What a minibinder needs to fit carbon monoxide dehydrogenase

A lone tyrosine stands out among the leucines, isoleucines and valines that line this site on bacterial carbon monoxide dehydrogenase. Facing it is a 71-residue minibinder with three helices. All structures and outcomes here are computed predictions, and none has been measured.

Target sequence: MITIENYLTTEKDVESVWKFFNDVAAIAGCVPTCRSFQKIDENTVSCDLRLKLGLIPLDSKAVVSITERKNDRYLEARGETEPGEVTKKFGKVVTESKTKLHIILELEEINPTKTRIHFKINANAVGQMKRIYESIIGGQRAKLESQFVANVGKVMGAPIVIEGLPQVA

Starting binder: GEEEEFEKLANELLDKIADAAEKGIKAAFDVAKDFLEKVEKKNPEIYQGLKYVAAPAFFLYSLLFGSDENQ

Backbone model:
Amino acid sequence: MITIENYLTTEKDVESVWKFFNDVAAIAGCVPTCRSFQKIDENTVSCDLRLKLGLIPLDSKAVVSITERKNDRYLEARGETEPGEVTKKFGKVVTESKTKLHIILELEEINPTKTRIHFKINANAVGQMKRIYESIIGGQRAKLESQFVANVGKVMGAPIVIEGLPQVA
Amino acid sequence: GEEEEFEKLANELLDKIADAAEKGIKAAFDVAKDFLEKVEKKNPEIYQGLKYVAAPAFFLYSLLFGSDENQ
């Protein structure tokens, strides 16, 4: 299991931050490879993803569902990436390439205009996919987290500062 | 059969990506691109399937890296 976790702060009231993260469409907009999405219901979004390797498009689909909301401060979601529609001929191998996501978000009001965000993303993958994720994340965690946080701040419309786990005391 | 060949190539592709990723994400991109291009020339149908094996390998990267790859 690969875990991406941090504590963040933003100069925005907690209600506005909650509305942003509670909106599955807004969250889909934070994923740069999500070129389109379909809102299935208030809890579930299906995203069509494309990452280009030069001229080669790598297409897949991700389906993410919010499974729990508490007190307008806590959100839990689960999802997985799926192969595209054309891959059923090779089903077994493609199924083993899936990634399962478990997402936890907690908000804390620091003051009326400032919010702390605790996020944790657990990605569960098997076989070589697990090795790939460990290599990518293990070597570049801080840089990748900074880029993700910057993208969320851009979409939300407010800068986000990384507090860090224990180092920022 | 063809299903066994696909599984062999898919595993080989993922092993090569994993090994390259230890050197950096660009090395992983280059290895994946080169592997897929070679398979496309020999077996376009397996190539189409392998793209869907490679796509999730970079999913977490695309969540964290930003928009440069798709804009």

That tyrosine is the target's Tyr133. At the start, the binder's third helix lies against it and reaches across the neighboring strands, while the first helix touches the target's Val93, Gln128 and Ile132. Each mutant is made from the parent, the best design so far, and compared with it. Edits always refer to the binder.

Mutant 1. What impact does F29V have on binding strength? Prediction: it is essentially unaffected. Phe29, in the binder's second helix, rests on the target's Leu53, and valine reaches the same residue. A smaller hydrophobic side chain seems sufficient here. The parent stays.

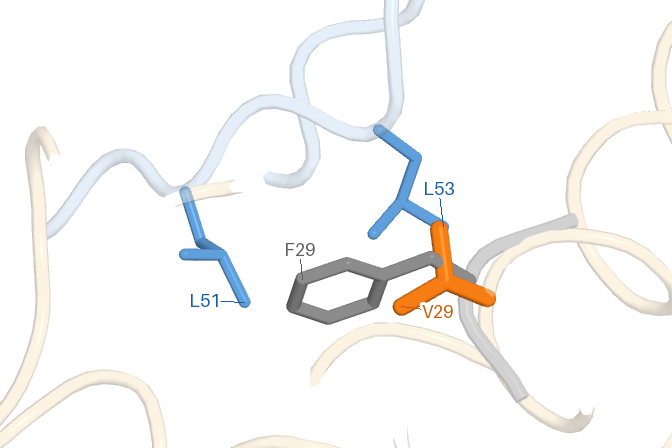
F29V beside target Leu51 and Leu53, with the old side chain gray, the new one orange and target residues blue, as in every close-up. Dashes in these pictures mark polar contacts in a single prediction; the text follows the consensus of the predictions, so the two can differ.

Mutant 2. Is binding increased, decreased or unchanged by A54L? Prediction: about unchanged. Ala54, in the binder's third helix, touches the target's Leu58, whereas leucine finds no lasting partner. The binder's Ala18 and Leu60 also let go of target Ile132 and Ala123. The extra bulk earns nothing and is not kept.

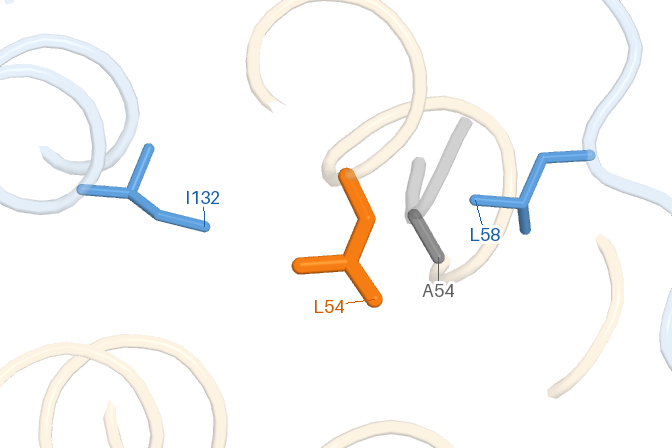
A54L with target Leu58 and Ile132.

Mutant 3. True or false: would Y52K/F65Y boost affinity? Prediction: true, affinity goes up. In the binder's third helix, Tyr52 lies against target Asp59, Pro83, Gly84 and Val86. Lysine instead lays its flexible chain along target Val86 and Val94 and hydrogen-bonds to the backbone of Glu85. In the binder's tail loop, Phe65 only grazes target Gln147, while tyrosine settles against Gln140 and Ser146. Either edit could be responsible, and both enter the new parent.

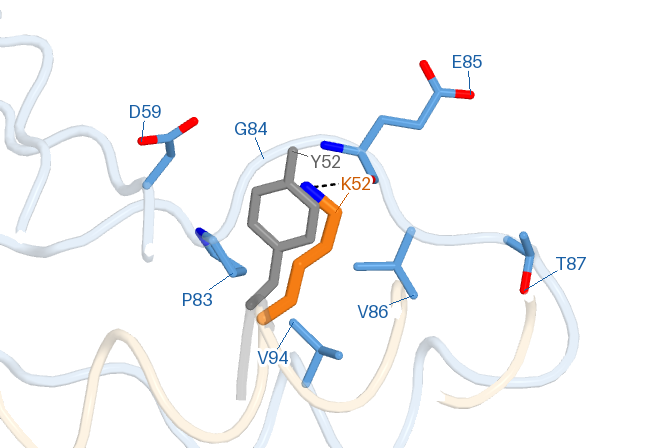
Y52K with target Asp59, Val94 and the stretch from Pro83 to Thr87.

Mutant 4. Is L36R worth making? Prediction: probably not, as binding falls sharply. Leu36, in the binder's second helix, meets the target's Ile56. With arginine there, the complex cannot be modelled reliably, so the new contacts are unknown. A long, charged side chain plausibly clashes with this oily patch.

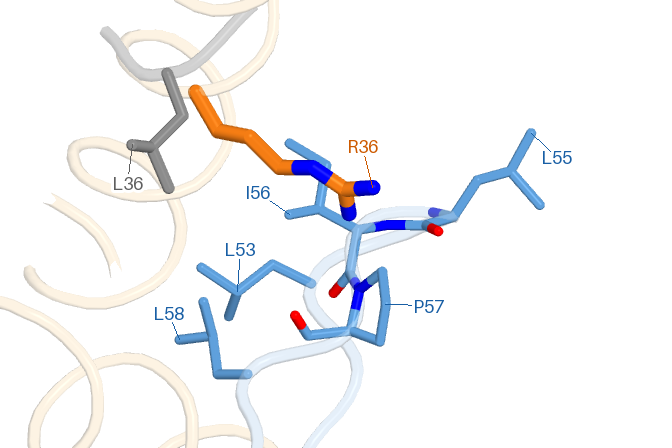
L36R laid onto the parent's pose, near target Leu53, Ile56 and Leu58.

Mutant 5. In short, what is the expected effect of L64F? Prediction: it enhances binding. At the end of the binder's third helix, Leu64 touches target Ile4 and Phe148, and its backbone hydrogen-bonds to those of Gln147 and Phe148. Phenylalanine preserves all of this and adds target Ile121 and Ser146. The ring probably fills this largely hydrophobic pocket more completely. This mutant becomes the parent.

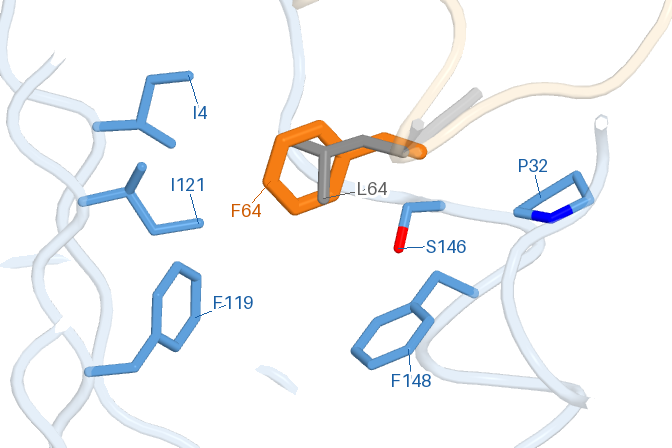
L64F among target Ile4, Phe119, Ile121, Ser146 and Phe148.

Mutant 6. True or false: does I17V/F58Y change binding very little? Prediction: false, binding deteriorates greatly. Valine, in the binder's first helix, still touches target Ile132 as Ile17 does. In the third helix, Phe58 sits among target Leu51, Leu58 and Ile136, and tyrosine loses Ile136. A hydroxyl may be costly in such nonpolar surroundings, but the shorter residue at 17 could share the blame.

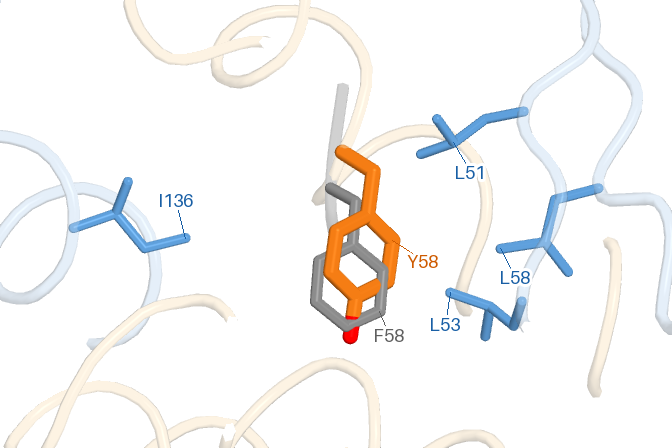
F58Y with target Leu51, Leu53, Leu58 and Ile136.

Mutant 7. How does A32L affect binding strength? Prediction: it decreases. Ala32, in the binder's second helix, just brushes target Leu53, and leucine presses on both Leu53 and Leu58. However, the binder's Lys33, Lys52 and Ala54 lose target Gly54, Val94 and Leu58, respectively. The larger side chain may push its neighbors out of place.

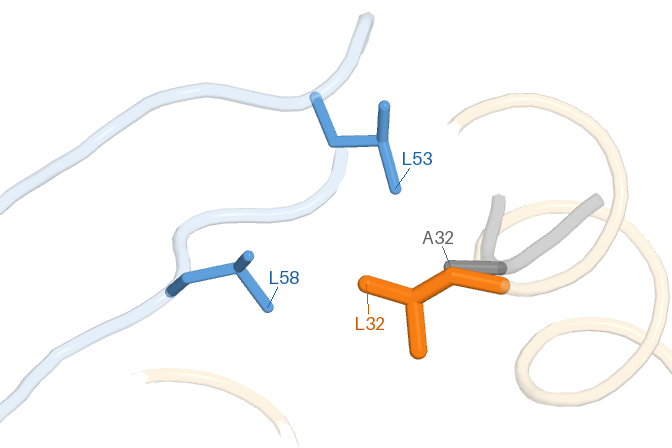
A32L with target Leu53 and Leu58.

Mutant 8. Does F64Y increase binding, decrease it or leave it unchanged? Prediction: roughly unchanged. Like the binder's Phe64, tyrosine touches target Ile4, Ser146 and Phe148. It trades Ile121 for Phe119 and Val149 and gains a hydrogen bond to target Asn6, which may just repay the cost of burying a hydroxyl. The parent keeps phenylalanine.

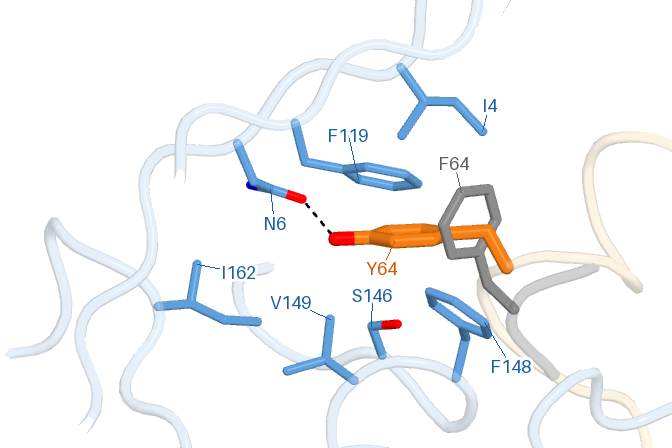
F64Y with target Ile4, Asn6, Phe119, Phe148 and Val149.

Mutant 9. True or false: would Y61W raise affinity? Prediction: false, affinity stays about level. Tyr61, in the binder's third helix, leans on target Ile136. Tryptophan spreads onto Leu51 and Leu144 as well, and the contacts do not explain why that brings no gain. Tyrosine remains.

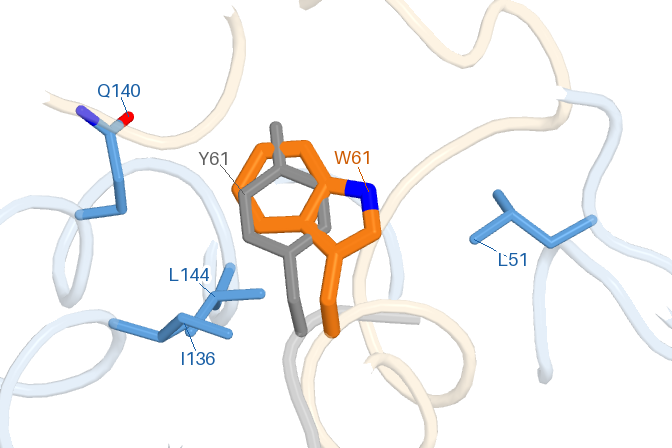
Y61W with target Leu51, Ile136, Gln140 and Leu144.

Mutant 10. Would K33E/Y65F be worthwhile? Prediction: probably not, since binding falls. In the binder's second helix, Lys33 touches target Leu53 and Gly54, while glutamate reverses the charge and touches Leu53 and Ile56. The binder's Tyr65 hydrogen-bonds to the target backbone at Lys143 and Glu145. Phenylalanine, lacking the hydroxyl, loses those bonds and moves from target Ser146 to Leu144. That loss may matter, but the two edits cannot be separated.

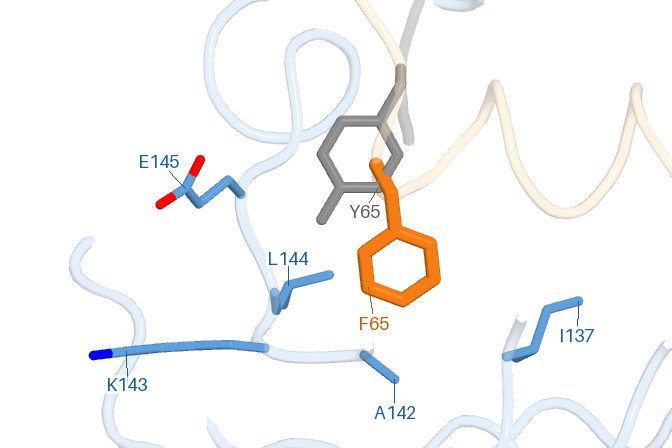
Y65F near target Lys143, Leu144 and Glu145, with the parent laid onto the mutant's pose.

Mutant 11. Briefly, what should E22Q/Y61V do to binding? Prediction: it has no appreciable effect. In the binder's first helix, position 22 only skims target Ser135 with either residue. Valine at 61 keeps the tyrosine's contact with target Ile136. Together with Y61W, this suggests that position 61 tolerates a wide range of sizes. Neither edit is kept.

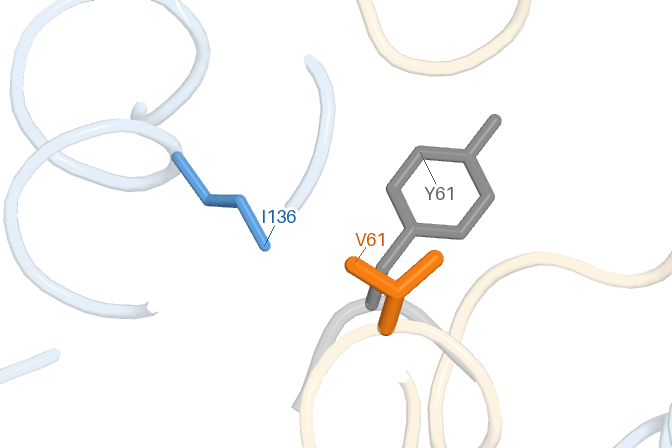
Y61V with target Ile136.

Mutant 12. True or false: does I17T leave binding much as it is? Prediction: false, binding deteriorates. Threonine still meets target Ile132, but the binder's neighboring Ala18 loses it, and its Phe29 and Pro56 lose target Leu51 and Ser97. Being smaller and more polar than isoleucine, threonine probably supports this hydrophobic contact less well. I17V also belongs to a mutant predicted to be weaker, so size may count.

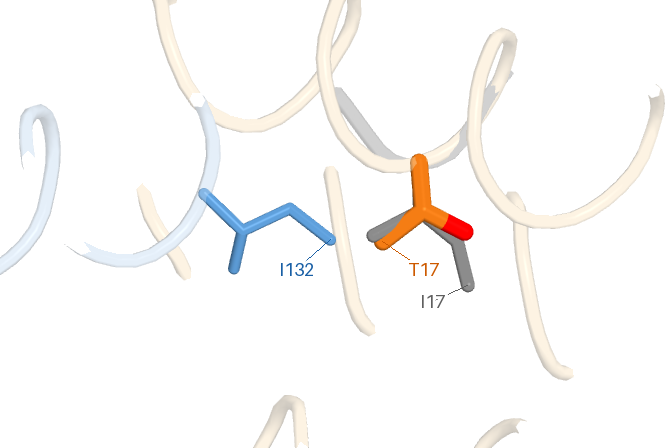
I17T with target Ile132.

Mutant 13. What is the impact of K33F/G66V on binding strength? Prediction: it decreases. Phenylalanine at 33 keeps target Leu53 and swaps Gly54 for Ile56. In the binder's tail, Gly66 skims several target residues, while valine rests on Pro32. Nearby, the binder's Phe64 loses target Ser146 and its backbone bond to Gln147. The tail may need glycine's flexibility, although neither edit is tested alone.

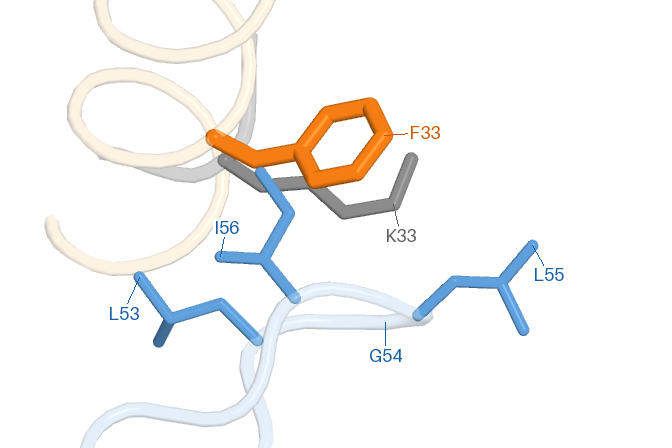
K33F with target Leu53, Gly54, Leu55 and Ile56.

Mutant 14. With A18L, is binding increased, decreased or unchanged? Prediction: decreased. In the binder's first helix, alanine and leucine both touch target Arg131 and Ile132. With leucine, however, the binder's Asp15 and Asp19 lose their salt bridges to Arg131. The added bulk probably crowds the arginine away from its acidic partners.

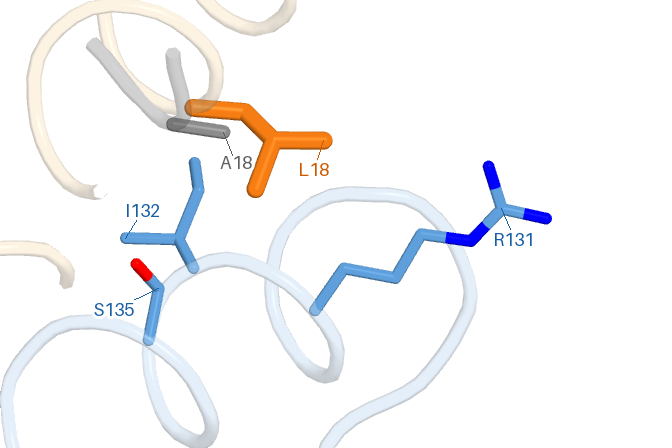
A18L with target Arg131, Ile132 and Ser135.

Mutant 15. True or false: would K52Y/Q71L improve affinity? Prediction: false, affinity goes down. The binder's Lys52 lies along target Val86 and Val94, whereas the restored tyrosine makes only glancing contacts. At the binder's C-terminus, leucine reaches target Leu51, where Gln71 has no settled partner. The looser fit at 52 is a plausible cause, though the paired edit leaves this uncertain.

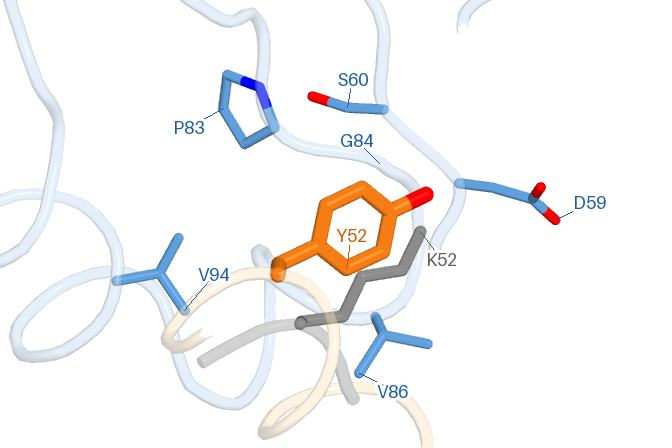
K52Y with target Asp59, Ser60, Gly84, Val86 and Val94.

Mutant 16. Is N11T/A54S worth a try? Prediction: probably not, because binding drops steeply. In the parent, the backbone of first-helix Asn11 hydrogen-bonds to target Gln128, and Ala54 touches target Leu58. The mutant yields no trustworthy arrangement on the target. Threonine and serine both favor helices only weakly, and serine adds polarity beside a leucine, but either explanation is conjecture.

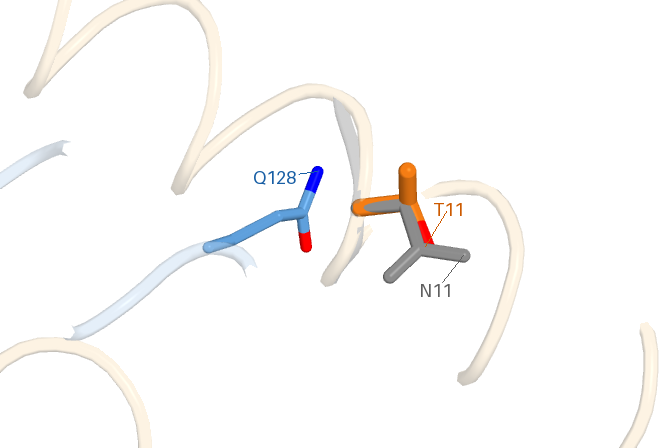
N11T laid onto the parent's pose, beside target Gln128.

Mutant 17. What is expected of I25N/K52Y? Prediction: it diminishes binding greatly. Asparagine, in the binder's second helix, keeps Ile25's contact with target Ile136 but offers it a polar amide. Tyrosine at 52 gives up target Val94 and lies on Asp59, Pro83, Val86 and Thr87. Both mutants that restore this tyrosine fare worse, and the larger fall here may reflect the polarity at 25.

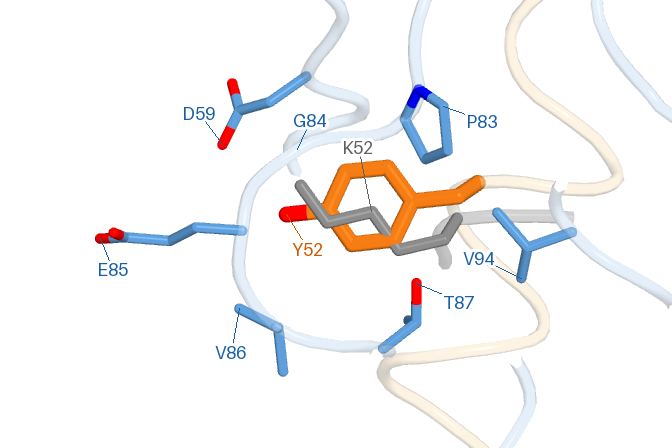
K52Y with target Asp59, Pro83, Val86, Thr87 and Val94.

Mutant 18. True or false: does P56Q make little difference to binding? Prediction: false, binding improves. In the binder's third helix, Pro56 touches target Ser97 and Met129, and its backbone hydrogen-bonds to Tyr133. Glutamine keeps Ser97 and that bond, trades Met129 for Lys98, and hydrogen-bonds to target Thr81 and the backbone of Thr99. Its amide seems to satisfy polar groups that proline cannot, outweighing a lost salt bridge between binder Asp15 and target Arg131. This is the new parent.

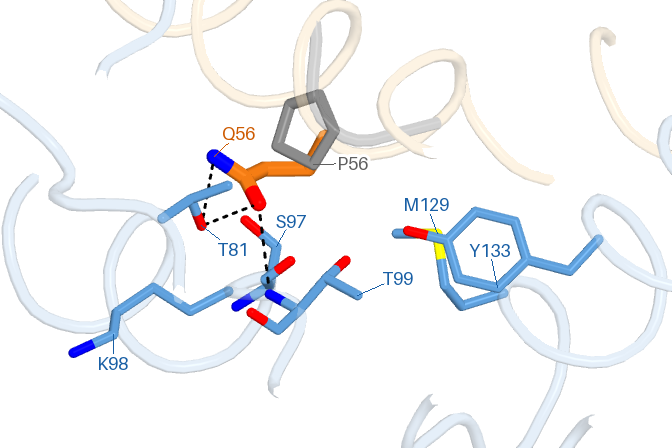
P56Q with target Thr81, Ser97, Lys98, Thr99, Met129 and Tyr133.

Mutant 19. What does E22P/Y65L do to binding strength? Prediction: it decreases. In this parent, the binder's Glu22 forms a salt bridge with target Arg131. Proline removes the charge, may strain the helix, and touches target Ser135 instead. At 65, leucine abandons the tyrosine's partner, target Gln140, for Thr33. Either change could account for the decline, and the parent stands.

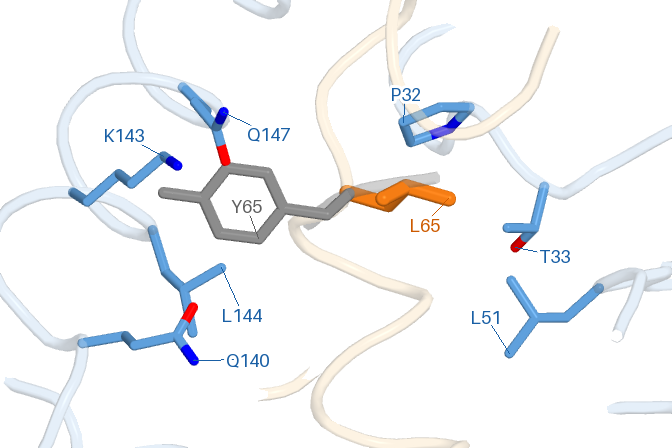
Y65L with target Thr33, Gln140, Lys143, Leu144 and Gln147.

The best design overall is mutant 18, which carries Y52K/P56Q/L64F/F65Y. It is predicted to bind far better than the starting design, and its interface is modelled with confidence.

Final binder: GEEEEFEKLANELLDKIADAAEKGIKAAFDVAKDFLEKVEKKNPEIYQGLKKVAAQAFFLYSLFYGSDENQ

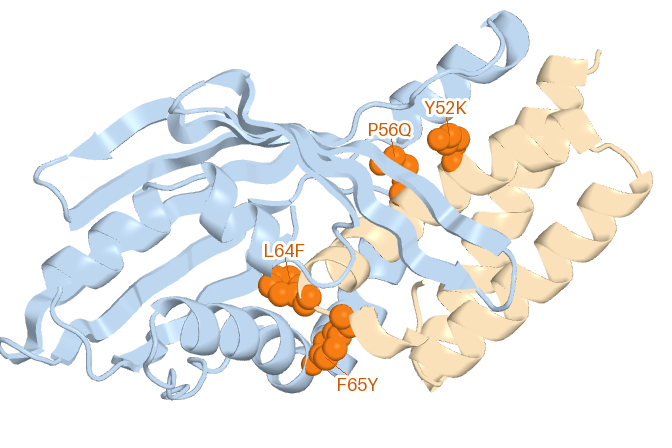
The whole final complex, with the target pale blue, the binder pale orange and the side chains that differ from the start as orange spheres.

For this target, the predictions favor a hydrophobic third helix with well-placed polar groups. Binder Phe58, Phe59 and Leu60 form its center, covering target residues such as Leu51, Leu49 and Tyr133, although 59 and 60 are never varied. Two single edits give the clearest guidance: an aromatic ring at 64 for the pocket by target Phe148, and glutamine at 56 to hydrogen-bond with target Thr81 and Thr99. Lysine at 52 and tyrosine at 65 also appear in the favored designs, but their evidence comes only from paired edits.

Around this center, the predictions favor hydrophobic residues at binder positions 17, 25 and 36, facing target Ile132, Ile136 and Ile56, and acidic residues near target Arg131. Positions 29 and 61 accept different sizes. The changes to avoid are extra bulk at 18 or 32, a positive charge at 36 and a small polar residue at 17. Less certainly, the predictions also disfavor added polarity at 25 or 58 and replacement of Lys33 or Gly66.